Researcher: The target is a DeoR family transcriptional regulator, the fatty acid and phospholipid biosynthesis regulator.

Target sequence: MKKKSKAQRQKELIDMLKTDPFYTDEELSSLFDVSIQTIRLDRMSLNIPELRERVKSIAETQSSKVKTLGVKEITGEIIDLSVGRLGISMLEVTQDMIYSKTNTLKDTYIFSLADSLAMAIIDAPKVIMRVANVKSFKLIEQQDRLIAKAEVYRNIDKKHYVKVVINNKAQEQIFRGKFIFEELD

Starting minibinder: MKIEFTFEKESSNLEALRQFLKSVLHEVLAFYLRQGGKVSMLIVLEEIEKGGKKRYRLTITVEVI

Predicted starting complex, target first:
């Protein structure tokens, strides 16, 4: 069994977060076999912001590439974008998004997450949704982190065909949709 | 078995149709998903001719199993 020094752990932490800035403190604590508090103290020592701030910074850069929507019209944060091809967004589900009586996520957030990402990846300035075929598989019943992945799988004339899948933190698929957007003008 | 509903609204105002979609999503999906059913929806926006002015028809077909 090999123990890592604080200095070695912190050096590896920097390198890991440079490679993948989306690691949570929980994931890092498991990878390094230390407490979550130790990871938080390491981040404070190294002036590494919490995950939410790291995600927001990336999303600002990615959102500048979007042609179809303003930043305020996007649900969640776009964390990876190849316009005309594919995109990934993330939504942190907070208590204010959850119906108090049923303890379930408001369904409009799920659809908006999928729809706004699908529209955001289209390589055209003005589009309108003509068809959406969607299926919902699992309720979100607590605070969670949703990952939406969208891909343009067909472009014909002025129509763009996009598929979207949303997984929860446990990597269970909670939503699938296929969208047809038509260019205006 | 399965239960199927169809919701439809015509308007010249696309924002009104978007609000209609939101209300359908709110009322139908939350209710039926909470009861353990899976929900499938087909949402279609059509442009229709009416007296030289653009009008739209939003049709939402909901299937619950």
């Amino acid at each position: 069994m090999k123990k890592k020094s604080k200095a070695q752990r912190q050096k590896e932490l920097i390198d890991m977060l440079k490679t993948d800035p989306f690691y949570t403190d929980e994931e890092l604590s498991s990878l390094f076999d230390v407490s979550i508090q130790t990871i938080r103290l390491d981040r404070m020592s190294l002036n590494i912001p919490e995950l939410r701030e790291r995600v927001k910074s990336i999303a600002e850069t990615q959102s500048s590439k979007v042609k179809t929507l303003g930043v305020k019209e996007i649900t969640g944060e776009i964390i990876d974008l190849s316009v005309g091809r594919l995109g990934i967004s993330m939504l942190e589900v907070t208590q204010d998004m959850i119906y108090s009586k049923t303890n379930t996520l408001k369904d409009t957030y799920i659809f908006s997450l999928a729809d706004s990402l699908a529209m955001a990846i289209i390589d055209a300035p003005k589009v309108i949704m003509r068809v959406a075929n969607v299926k919902s598989f699992k309720l979100i019943e607590q605070q969670d982190r949703l990952i939406a992945k969208a891909e343009v799988y067909r472009n014909i004339d002025k129509k763009h065909y996009v598929k979207v899948v949303i997984n929860n933190k446990a990597q269970e698929q909670i939503f699938r949709g296929k969208f047809i957007f038509e260019e205006l003008d | 078995m399965k239960i199927e509903f169809t919701f439809e609204k015509e308007s010249s105002n696309l924002e009104a149709l978007r609000q209609f979609l939101k209300s359908v999503l709110h009322e139908v999906l939350a209710f039926y998903l909470r009861q353990g059913g899976k929900v499938s929806m087909l949402i279609v926006l059509e442009e229709i001719e009416k007296g030289g002015k653009k009008r739209y028809r939003l049709t939402i077909t909901v299937e619950v199993i």

Modeller: All structures and binding outcomes here are computed predictions, not measurements.

Researcher: What does H26F/I43W do to binding?

Modeller: It sharply weakens predicted binding. Binder H26 hydrogen-bonds to target Y99 from helix 1, while I43 on strand 2 rests against target F111 and A132. Phenylalanine cannot keep that bond, and tryptophan may be too bulky, but the candidate has no reliable placement to show either effect.

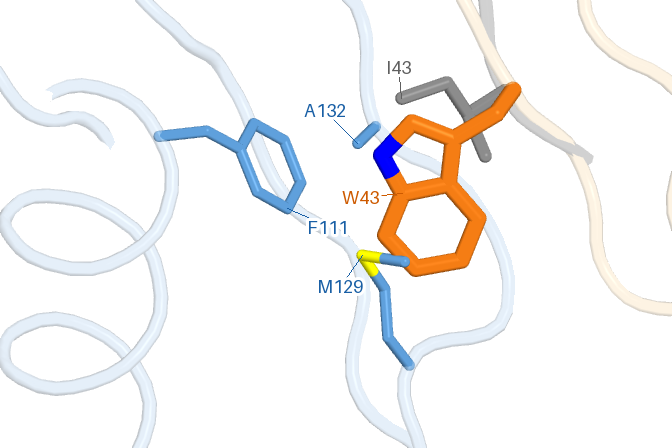
I43W on the earlier pose near target F111, M129 and A132, with the old side chain gray, the new orange and target residues blue. In every panel, a dashed line is a polar contact in that particular model; the text goes by what most predictions agree on, which may be fewer bonds.

Researcher: Does L14R/L29K do anything to binding at all?

Modeller: Yes, it is predicted to weaken it. These helix leucines touch target I128 and D107, respectively. Neither charged replacement finds a lasting partner, and the binder sits differently, perhaps because that packing is gone.

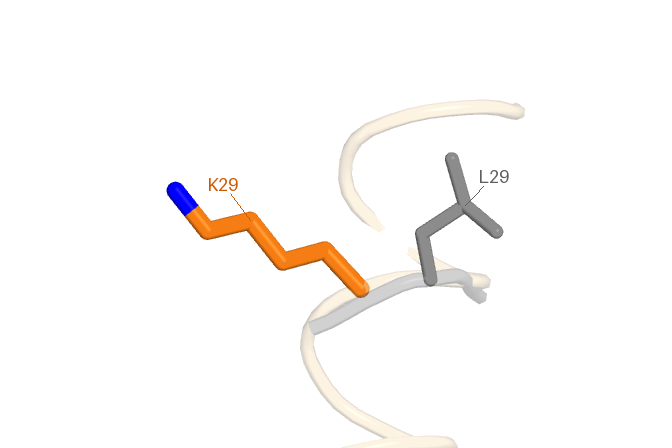
L29K, with the old binder laid onto the new pose.

Researcher: Would K38F make the binder better?

Modeller: Probably, yes, and it becomes the baseline. The loop lysine only grazes target S136 and F137, whereas phenylalanine settles against V134 and F137. Covering these hydrophobic side chains plausibly outweighs two backbone hydrogen bonds lost elsewhere. Binder H26 also gains a hydrogen bond to target D107.

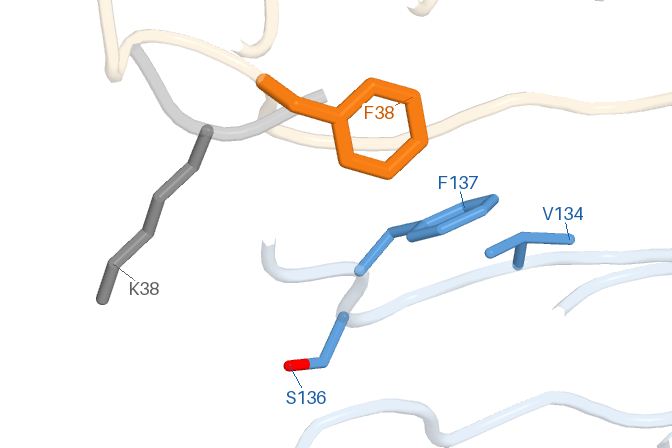
K38F with target V134, S136 and F137.

Researcher: Is V39Q/S40T positive, negative or null for affinity?

Modeller: Null, by prediction, so the baseline stays. On strand 2, binder Q39 remains as peripheral as the valine. Binder T40 gains contact with target K135, while binder H26 loses its hydrogen bond to target Y99, possibly an even trade.

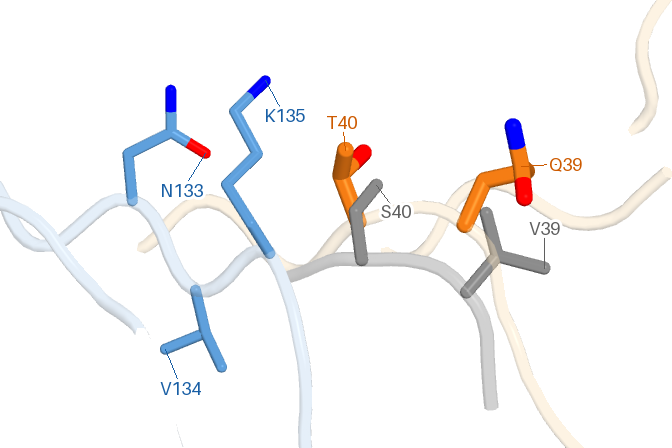
V39Q/S40T with target N133, V134 and K135.

Researcher: Up, down or flat: binding after K22M/L45D?

Modeller: Far down, in the prediction. Helix residue M22 keeps target T108 and adds F111. On the strand, D45 retains the backbone bond to target R130 and forms a salt bridge with it, but gives up leucine's packing against I128 and R130. The charge pair may be poor compensation, though neither substitution is tried alone.

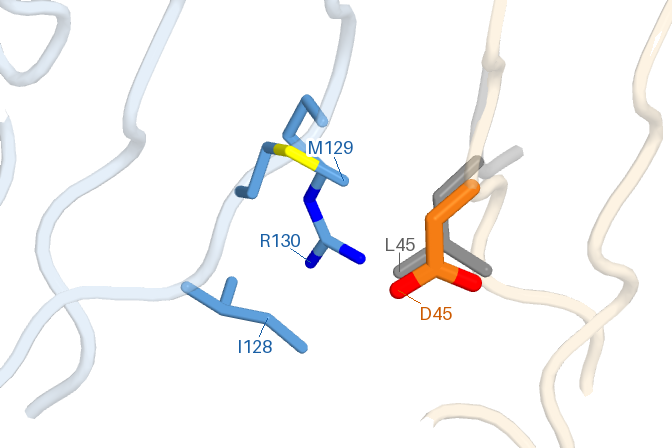
L45D with target I128, M129 and R130.

Researcher: Is H26N/V39Q/L45E a favourable change for binding?

Modeller: No, it is predicted to be unfavourable. Binder N26 touches target T108, giving up histidine's hydrogen bonds to Y99 and D107, while binder Q39 gains a backbone bond to target S136. Binder E45 lies along target R130 and forms a salt bridge, yet loses I128, as aspartate does. The pose also shifts, so the cause is hard to assign.

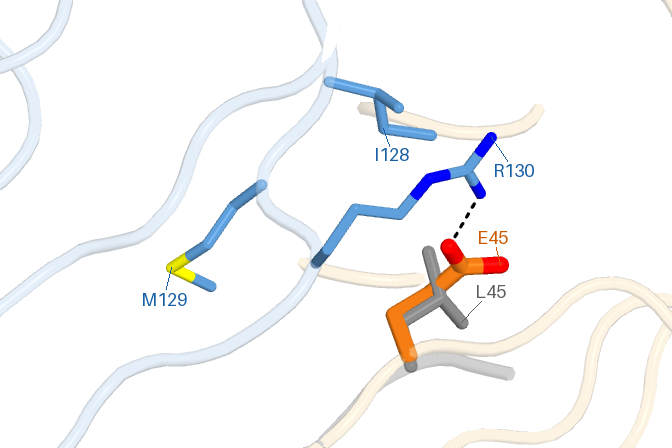
L45E with target I128, M129 and R130.

Researcher: What does H26N/L33Q/M41E do to binding?

Modeller: It greatly weakens predicted binding, leaving no dependable pose. In the baseline, helix residue L33 meets target F137 and L139, and strand residue M41 meets target V134. Both hydrophobic side chains turn polar, alongside the loss of histidine. A charge beside V134 could be especially costly.

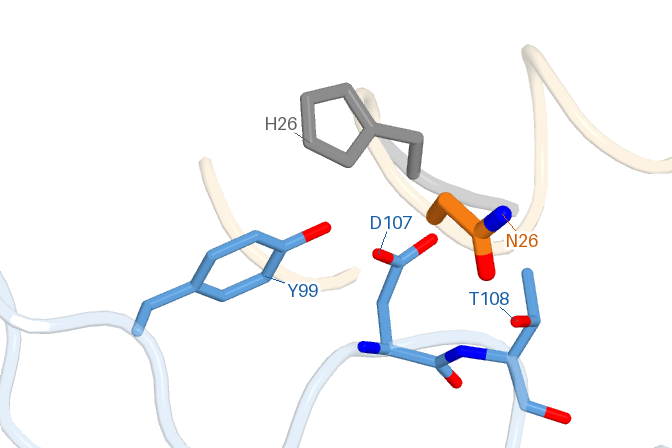
H26N on the earlier pose, with target Y99, D107 and T108.

Researcher: Does L29H/L45F affect binding at all?

Modeller: Not really; it is predicted to be neutral and is not kept. Binder H29 trades target F137 for contact with Y99 and hydrogen bonds to T104 and D107. Binder F45 preserves leucine's contacts with target I128 and R130, suggesting that another hydrophobic side chain fits there.

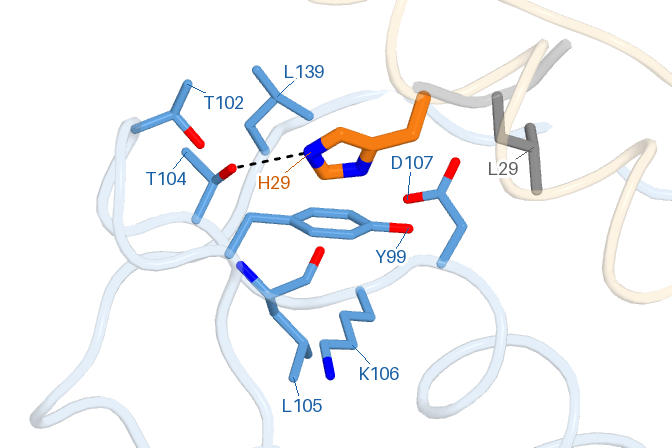
L29H with target Y99, T104, D107 and their neighbours.

Researcher: Would M41W/L42W make the binder better?

Modeller: Probably not; the prediction is far worse. These strand residues normally lie against target V134 and N133, respectively. Two large rings might disrupt the pairing between binder and target strands, but the placement is too uncertain to tell.

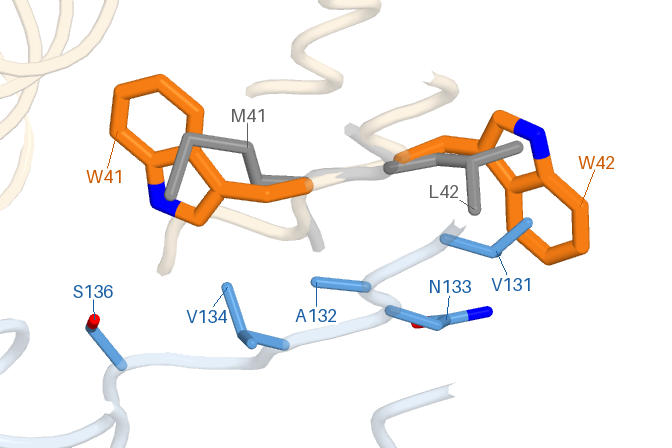
M41W/L42W with target V131, N133, V134 and their neighbours.

Researcher: Rate H26N/L33Q/R34Q as positive, negative or null for affinity.

Modeller: Positive, by prediction, so all three join K38F in the baseline. Binder Q33 leaves leucine's hydrophobic partners and hydrogen-bonds to target T104, D107 and the backbone of L105 and D107. Its amide seems suited to this polar patch. Binder N26 only brushes target T108, and Q34 keeps arginine's contact with target T102. Since H26N/L33Q fares so poorly with M41E in place of R34Q, that glutamate looks suspect.

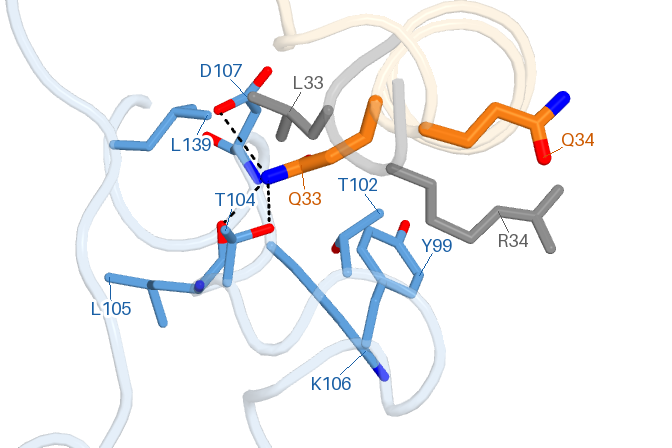
L33Q/R34Q near target Y99, T102, T104 and D107, with the old binder laid onto the new pose.

Researcher: Up, down or flat after A30E/S40T/M41E?

Modeller: Predicted binding is far down, with no trustworthy pose. In the baseline, binder A30 skims target Y99, binder S40 touches target K135, and binder M41 now contacts both target F111 and V134. S40T appears in an earlier neutral candidate, so suspicion again falls on putting charge into this hydrophobic patch.

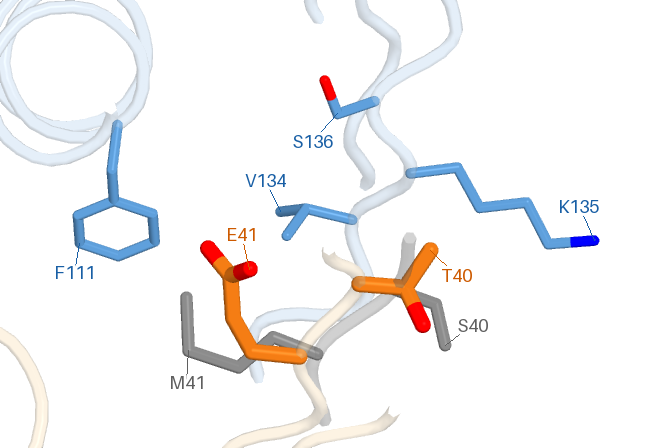
S40T/M41E on the earlier pose, with target F111, V134, K135 and S136.

Researcher: Could you say whether Q33E/M41F/E46F favours binding?

Modeller: No, it is predicted to be very unfavourable, and the binder cannot be placed reliably. Binder E33 would replace a hydrogen-bond donor with a negative charge beside target D107. A rigid ring may also fit less well than the binder's flexible M41. Strand residue E46 has little contact to lose, hardly reaching target R130.

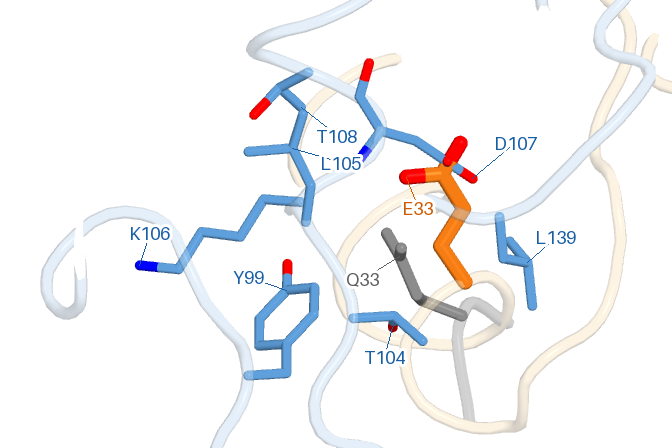
Q33E on the earlier pose, with target Y99, T104, D107 and their neighbours.

Researcher: What does L29G/A30E do to binding?

Modeller: It strengthens predicted binding and becomes the baseline. Binder G29 gives up leucine's packing against target D107, and E30 scarcely reaches target Y99, so their own contacts do not explain the gain. The helix may settle differently: binder L21 gains target F111, binder Q34 gains target K101, and binder Q33 trades its bonds to target T104 and L105 for a backbone bond to T102.

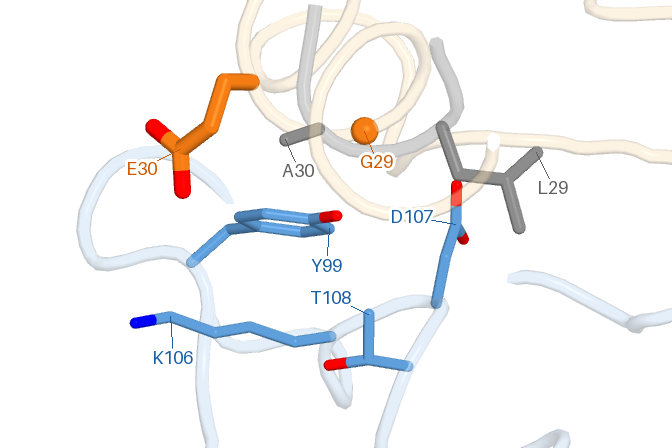
L29G/A30E with target Y99, K106, D107 and T108.

Researcher: Does G36A/L42F/I43V do anything to binding?

Modeller: Yes, it weakens it in the prediction. Loop residue A36 loses glycine's backbone bond to target K138. The shorter binder V43 keeps target A132 but loses F111 and M129. Either loss could outweigh the contact binder F42 gains with target V131.

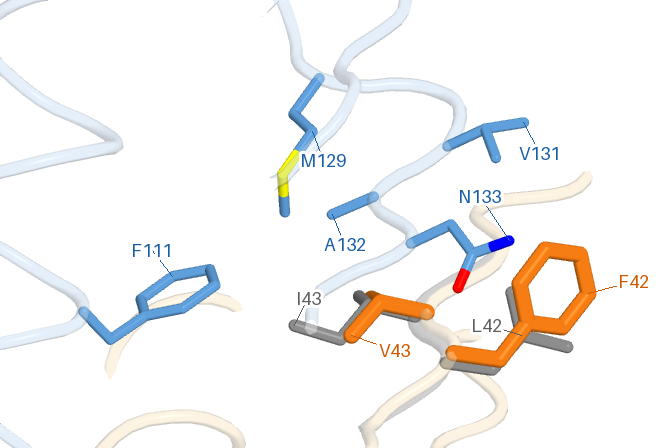
L42F/I43V with target F111, M129, V131, A132 and N133.

Researcher: Would E46V make the binder better?

Modeller: Probably not; it is predicted to be worse. Both side chains only graze target R130, which leaves the decline unexplained locally. Farther away, binder Q34 loses target K101, and binder F38 loses a backbone bond to target K138.

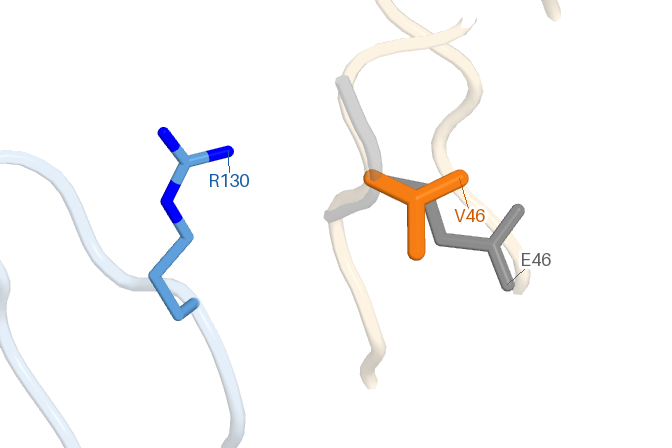
E46V with target R130.

Researcher: Which design is best overall?

Modeller: The one carrying H26N/L29G/A30E/L33Q/R34Q/K38F. It is predicted to bind far better than the start, with a confidently modelled interface.

Final sequence: MKIEFTFEKESSNLEALRQFLKSVLNEVGEFYQQQGGFVSMLIVLEEIEKGGKKRYRLTITVEVI

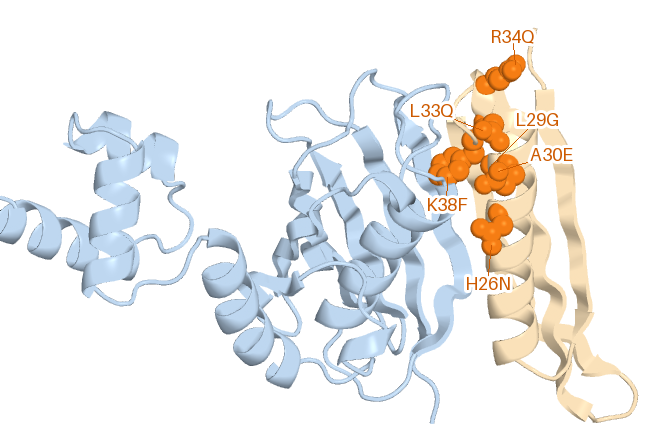
The final complex, with the target pale blue, the binder pale orange and substituted side chains as orange spheres.

Researcher: What does this target want from a binder?

Modeller: The predictions favour a binder strand whose backbone at positions 39, 41, 43 and 45 pairs with target S136, V134, A132 and R130. Its preferred packing side chains are hydrophobic: methionine at 41 and isoleucine at 43 against target F111, and leucine or perhaps phenylalanine at 45 against target I128. Binder L21 and L25 also cover F111 from the helix.

Phenylalanine at binder position 38, beside target V134, is the only gain isolated to one substitution. Combined changes support glutamine at 33 by the target's polar loop, G29 with E30, and keeping glycine at 36.

The predictions disfavour candidates with acids at binder positions 33, 41 or 45, positive charges at 14 and 29, aromatic rings at 41 or 42, or tryptophan or valine at 43, though each comes with other substitutions. E46V lowers predicted binding by itself, so even a position with little contact may not be free to change.